Covering a patch of exposed greasy side chains, edged with charges, poses a chemical problem: a binder has to shut out water without crowding the surface or stranding polar groups. The target here was the CRISPR-associated endoribonuclease Cas2, whose site combined aromatic and aliphatic strand residues with neighbouring loops. The binder was a helical minibinder of 84 residues.

Target sequence: MLFWVIYDISDDRLRLKVSEKCKDYGLKRLQKSAFFGDMSKNSAETLAVEVEKILSDEKNTEEDCVFLLPMCKSCISKKITIGRGFDEEQFMDKFYTFFR

Starting binder: PSPGVAREADRLLEQMYEAFERGDRKEMKRIMEKIYNLLGGNEADIHEALFNFTVRKLNEPGVSLRMIADFIIAFHEILAEVSQ

Structure prediction before any mutation:
Amino acid sequence: MLFWVIYDISDDRLRLKVSEKCKDYGLKRLQKSAFFGDMSKNSAETLAVEVEKILSDEKNTEEDCVFLLPMCKSCISKKITIGRGFDEEQFMDKFYTFFR
Amino acid sequence: PSPGVAREADRLLEQMYEAFERGDRKEMKRIMEKIYNLLGGNEADIHEALFNFTVRKLNEPGVSLRMIADFIIAFHEILAEVSQ
Repeated sequence: MLFWVIYDISDDRLRLKVSEKCKDYGLKRLQKSAFFGDMSKNSAETLAVEVEKILSDEKNTEEDCVFLLPMCKSCISKKITIGRGFDEEQFMDKFYTFFR
Repeated sequence: PSPGVAREADRLLEQMYEAFERGDRKEMKRIMEKIYNLLGGNEADIHEALFNFTVRKLNEPGVSLRMIADFIIAFHEILAEVSQ
């Protein structure tokens, strides 16, 4: 399944941690804060949990956000958002995933 | 799609993004109908056009990453409405 990972993280150290996680999951960097690649749904969910932990373990991250978006029409209704973004969560207490 | 069609789709996506920035969802839907018709309702071509547009926007100086992500979400919501 193809996914976008797009993030807006103010702290350089946290931004690096998130970027390294994206690389660990085999995603390719398209821009400074944008990755794209093929992951299973389970891998995408695990990545979302790890990124949430990175941000939630630190202070002053309430303005930060991470979008994990599937690239297909049927998947957009189950997006994963961390931080500021959409209010709805579909299978995690703090975020939701777009899948079909 | 041909290079001319791809350029037109990208131009329409830019207009849709501008409508998104001002909160004009009605205009976004009207533009989506144009994109859908231009690409013959081919979902692969529509997603490729969005991908190419998104890469271009990500390269623009001073771009809002949140705005781009929110646009992608809104795009797919509107595409679902138009394609029904």

The starting design, which was the first running best, met the target through helices 3 and 4. Each candidate made one swap in the running best and was compared with it. All structures and outcomes below were predicted by a model, and though plausible, none was verified by experiment.

## Candidate 1: position 58

The swap p.Leu58Gln replaced a helix 3 leucine that lay against target Trp4, Gln31 and Ala34. The candidate was predicted to bind worse and was dropped. The model could not place it reliably, so its contacts were unknown. A polar amide probably suited this largely nonpolar spot less well than leucine.

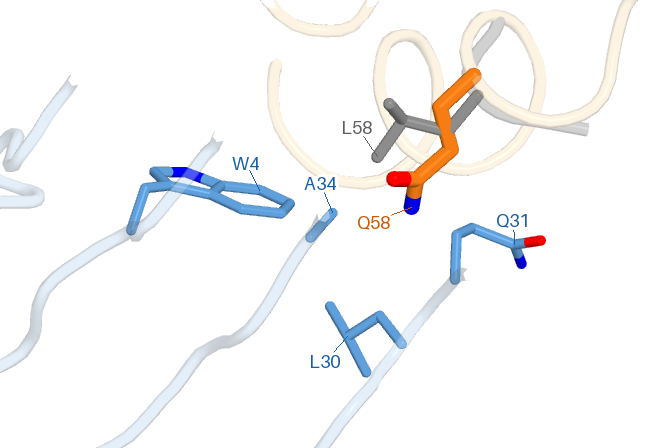
The p.Leu58Gln variant laid onto the earlier pose near Trp4, Gln31 and Ala34, with the old side chain gray, the new one orange and target residues blue. Each close-up shows one of several predicted models, with close polar atoms joined by dashes; the discussion ignores those that don't recur across predictions.

## Candidate 2: position 83

Near the end of helix 4, p.Ser83Asn altered a serine that hydrogen-bonded to target Lys73. Predicted binding was about the same, and serine stayed. The modelled pose was too uncertain to show whether asparagine kept the bond.

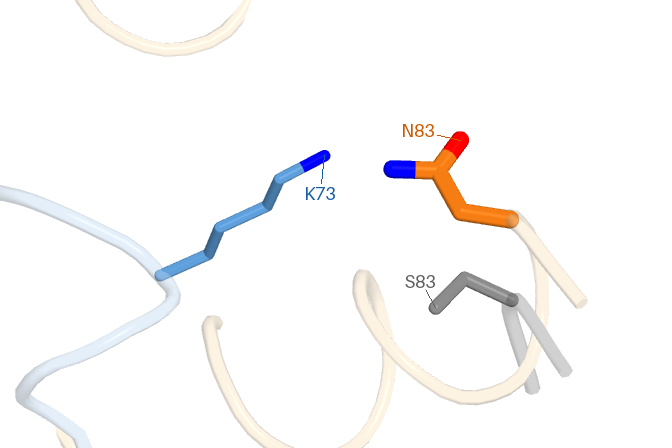
The p.Ser83Asn swap beside target Lys73.

## Candidate 3: position 77

Glu77 in helix 4 only grazed target Ile76 before p.Glu77Tyr. This candidate was predicted to bind far better and became the running best. The tyrosine hydrogen-bonded to target Glu88 and lay against Glu88 and Met92. The pose also shifted, bringing binder Phe20 and Asp70 onto target Phe86, and binder Arg25 onto Phe91. A ring with a polar tip seemed to suit this mixed surface, though the shift may have supplied part of the gain.

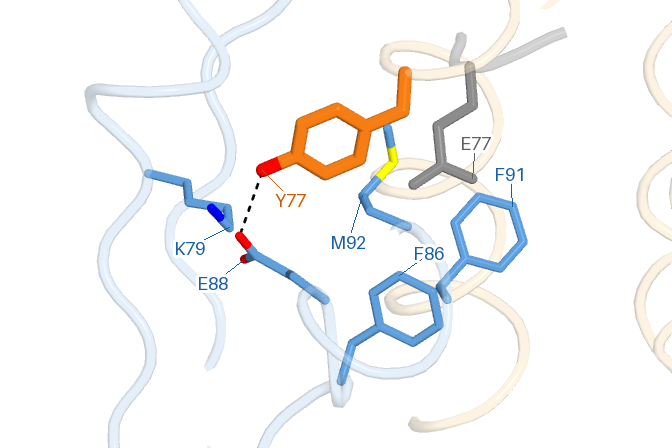
The p.Glu77Tyr swap with target Phe86, Glu88, Phe91 and Met92.

## Candidate 4: position 51

In helix 3, p.Phe51Val removed a ring that rested on target Trp4, Leu30, Phe36 and Met71. The result was predicted to bind worse and was set aside. Valine merely brushed Trp4, Phe36 and Met71, and binder Leu65 lost target Ile6. The small side chain probably left this hydrophobic hollow underfilled.

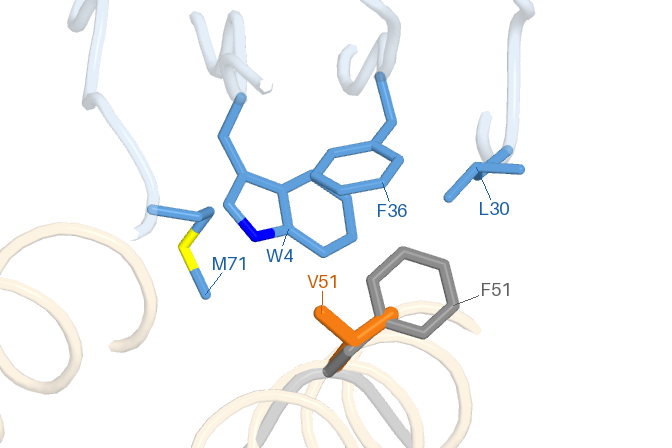
The p.Phe51Val swap among target Trp4, Leu30, Phe36 and Met71.

## Candidate 5: position 51

With p.Phe51Ile, the same ring, seated on Trp4, Leu30, Phe36 and Met71, gave way to a larger branched residue than valine. Again the candidate was predicted to bind worse, so phenylalanine remained. Isoleucine reached Phe36 and Met71 but missed Trp4 and Leu30. Binder Ile72 picked up Trp4, while Leu65 again lost Ile6. Both swaps suggested that the hollow needed the ring's reach as well as its hydrophobicity.

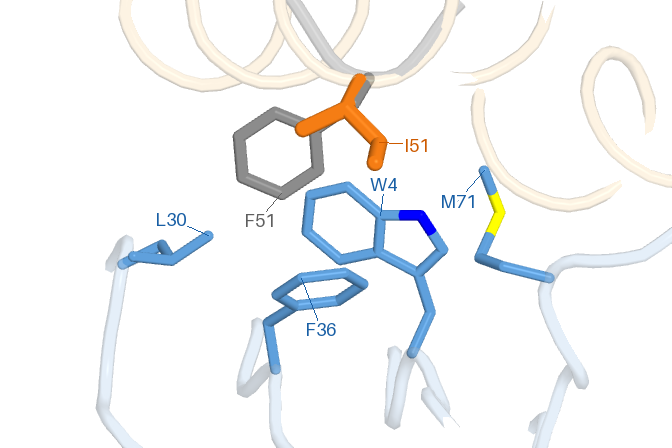
The p.Phe51Ile swap among target Trp4, Leu30, Phe36 and Met71.

## Candidate 6: position 58

The swap p.Leu58Trp enlarged the residue facing target Trp4, Gln31 and Ala34. It was predicted to bind far worse and was discarded. Tryptophan kept those partners and added Ile6, and binder Ser83 settled against Lys73, but binder Leu65 lost Ile6 and Phe51 lost Met71. The bulky ring probably disturbed its neighbours' packing. Taken with glutamine, this pointed to a need for a medium-sized nonpolar residue.

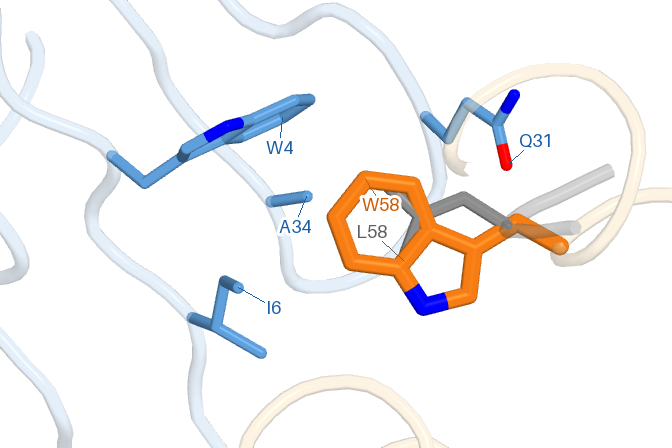
The p.Leu58Trp swap with target Trp4, Ile6, Gln31 and Ala34.

## Candidate 7: position 81

Glu81 in helix 4, in only faint contact with target Met92, was shortened by p.Glu81Asp. No real change in binding was predicted, and the running best stood. Aspartate made no lasting contact, but there had apparently been little to lose.

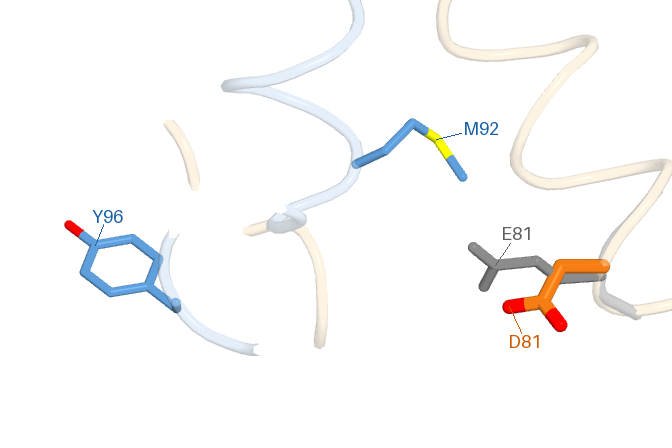
The p.Glu81Asp swap near target Met92 and Tyr96.

## Candidate 8: position 81

The swap p.Glu81Lys reversed the charge of that same residue at the fringe of Met92. The candidate was predicted to bind about as well and was not kept. Lysine lay against target Phe95, and binder Lys29 reached Phe99. These peripheral contacts seemed to add little, and neither charge was favored.

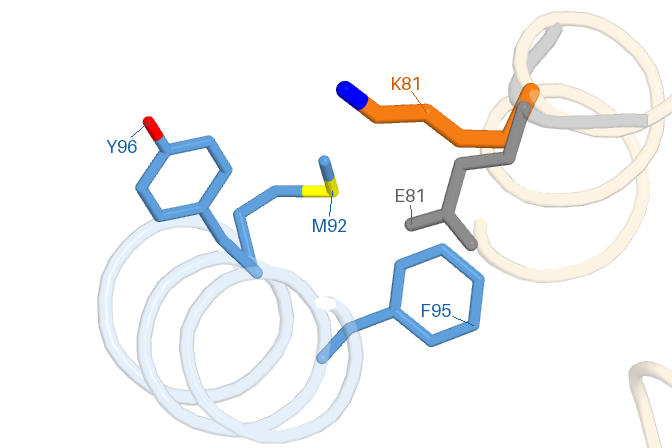
The p.Glu81Lys swap near target Met92, Phe95 and Tyr96.

## Candidate 9: position 77

Next, p.Tyr77Arg replaced the tyrosine that hydrogen-bonded to target Glu88 and rested on Glu88 and Met92. Binding was predicted to be worse, so tyrosine stayed. Arginine scarcely reached Met92 and formed no salt bridge with Glu88. Binder His76 gained Cys72, but Phe20 and Ala74 lost Phe86, and Arg66 lost its bond to the Glu63 backbone. Like the original glutamate, a flexible charged chain appeared a poor substitute for the ring.

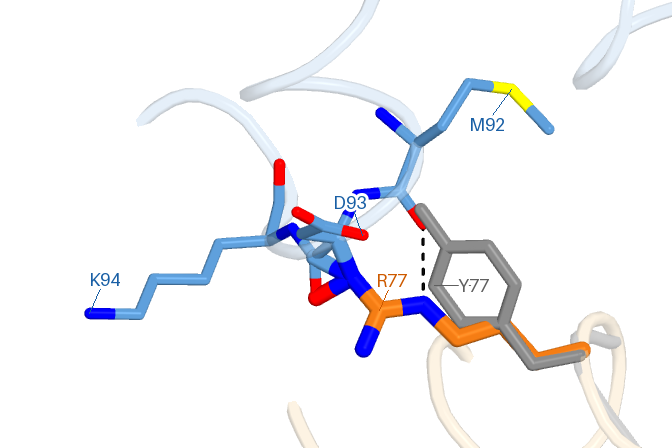
The p.Tyr77Arg swap near target Met92, Asp93 and Lys94, with the old binder laid onto the new pose.

## Candidate 10: position 66

Arg66 in helix 4 hydrogen-bonded to the backbone of target Glu63 and Arg84 and touched Cys65 and Arg84, close to the latter's positive charge. The swap p.Arg66Asp made it short and acidic. This candidate was predicted to bind far worse and was rejected. No dependable pose emerged. Any relief of repulsion was probably outweighed by lost reach and hydrogen-bond donors, and by placing an acid near target Glu63 and Asp64.

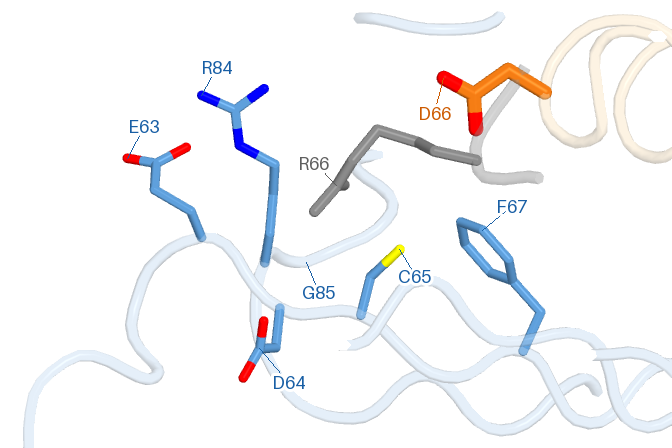
The p.Arg66Asp swap with target Glu63, Asp64, Cys65 and Arg84.

## Candidate 11: position 70

In helix 4, p.Asp70Leu changed an aspartate that sat against target Phe86. The candidate was predicted to bind better and took over as the running best. Leucine contacted both Phe86 and Phe91, probably sparing the cost of stripping water from a carboxylate beside aromatic rings. Binder Met28 gained Phe95, Arg25 moved from Phe91 to Phe99, and Phe20 left Phe86. Binder Arg66 traded its Arg84 backbone bond for a salt bridge with target Asp8.

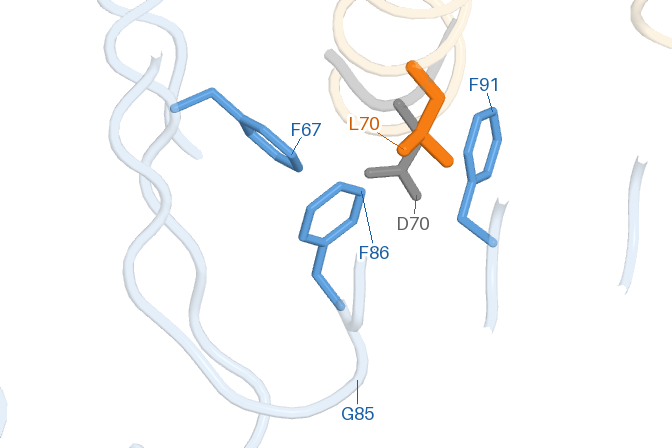
The p.Asp70Leu swap with target Phe67, Phe86 and Phe91.

## Candidate 12: position 76

His76 in helix 4 lay along the target loop bearing Cys72, Lys73 and Ile76 when p.His76Phe was made. Far better binding was predicted, and this became the running best, carrying Tyr77 and Leu70 with it. Phenylalanine kept those contacts and added Met71. Binder Arg25 moved from Phe99 to Tyr96, and His47 lost Cys72. A wholly nonpolar ring probably matched the loop's greasy face better than imidazole did.

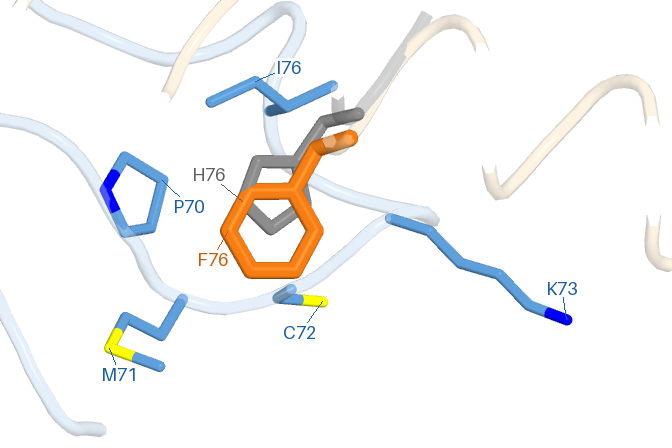
The p.His76Phe swap against target Met71, Cys72, Lys73 and Ile76.

## Candidate 13: position 65

The swap p.Leu65Met lengthened a helix 4 residue that rested on target Ile6. The two designs were predicted to bind about equally well, and leucine was retained. Methionine held Ile6 and extended to Gln31 and Ser33. Touching these polar residues apparently added little to the shared hydrophobic contact.

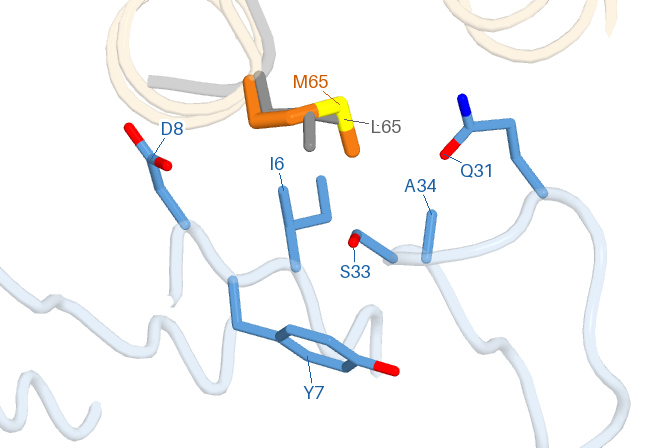
The p.Leu65Met swap with target Ile6, Gln31 and Ser33.

## Candidate 14: position 43

In helix 3, p.Glu43Met neutralized a glutamate that lay against target Lys73 and formed a salt bridge with it. The candidate was predicted to bind worse and was dropped. Methionine hardly met the lysine. Binder Ala80 gained Lys73, but Phe20 lost Phe95 and His47 lost Met71. The missing charge pair was the likeliest cause.

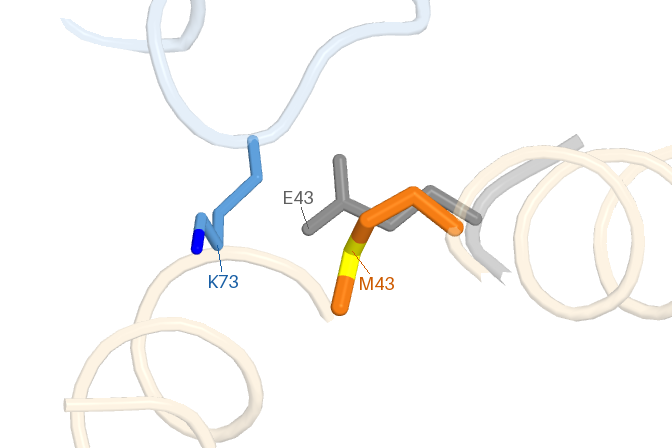
The p.Glu43Met swap beside target Lys73.

## Candidate 15: position 77

In the running best, Tyr77 now rested on target Ile76 and Met92 and hydrogen-bonded to Lys79. With p.Tyr77Pro, the design was predicted to bind worse, and tyrosine again stayed. Proline held no stable contact. Binder Val55 gained Trp4 and Ala80 gained Lys73, while His47 lost Met71. Loss of the ring probably mattered here too, and proline, lacking a backbone NH, may also have strained helix 4.

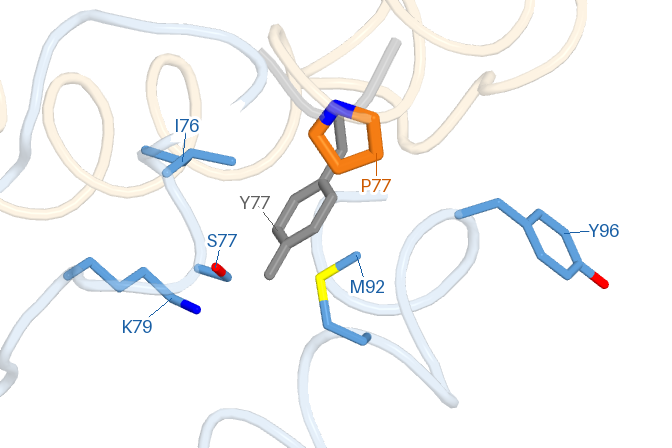
The p.Tyr77Pro swap with target Ile76, Lys79 and Met92.

## Candidate 16: position 66

The swap p.Arg66Phe replaced an arginine whose only clear contact in this pose was target Cys65. Worse binding was predicted, leaving the running best unchanged. Phenylalanine lay on Phe67 instead, and binder Ala69 lost Ile6. Together with aspartate, this suggested that a long cationic chain suited the nearby acidic residues, although the running best showed no salt bridge there to confirm it.

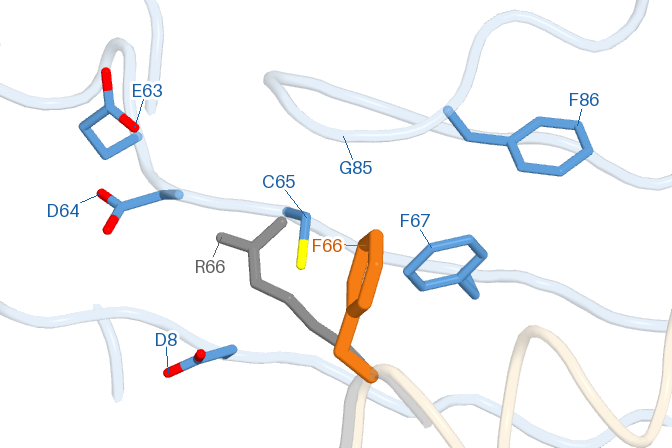
The p.Arg66Phe swap near target Asp8, Glu63, Cys65 and Phe67.

## Candidate 17: position 69

Ala69 in helix 4, tucked against target Ile6 and Phe67, was enlarged by p.Ala69Val. This candidate was predicted to bind worse and was not adopted. Valine added Leu69 and Phe86, while binder Val55 gained Trp4 and Arg25 gained Phe99. However, binder Leu70 and Ile73 lost Phe67, and Ile72 lost Trp4. The extra bulk probably propped the helix away from the strands.

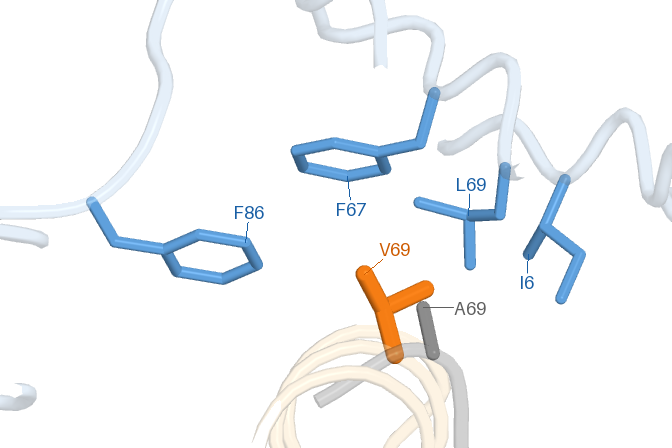
The p.Ala69Val swap with target Ile6, Phe67, Leu69 and Phe86.

## The overall best design

Candidate 12 was the overall best, combining p.Glu77Tyr, p.Asp70Leu and p.His76Phe. It was predicted to bind far better than the starting design, with a confidently modelled interface.

Final binder: PSPGVAREADRLLEQMYEAFERGDRKEMKRIMEKIYNLLGGNEADIHEALFNFTVRKLNEPGVSLRMIALFIIAFFYILAEVSQ

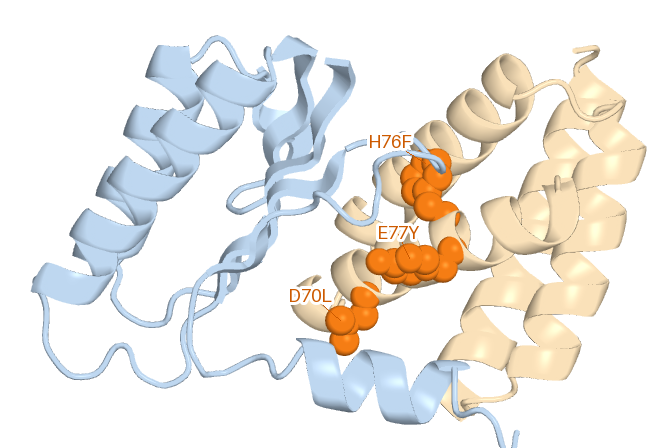
The whole final complex, with the target pale blue, the binder pale orange and side chains that differ from the start as orange spheres.

## What the target wanted

The predictions favored a closely fitted hydrophobic core on the target's strands. Binder position 51 needed a ring spanning Trp4, Leu30 and Phe36, position 58 a medium-sized aliphatic residue, and position 69 a small one. Leucine or methionine served at 65. Binder Ile72 and Ile73 also lined this core, but were never varied.

The predicted gains all came from replacing polar or charged residues in helix 4: leucine at 70 against target Phe86 and Phe91, phenylalanine at 76 along the Met71 loop, and tyrosine at 77 against Ile76, Lys79 and Met92. Charge was still favored at binder Glu43, paired with target Lys73, and at binder Arg66. Positions 81 and 83 tolerated the swaps tried.

The predictions argued against shrinking Phe51, putting polarity or a bulky ring at 58, enlarging Ala69, losing the ring at 77, and removing the acid at 43 or the base at 66. Extra contacts were not enough when a larger side chain cost its neighbours their packing.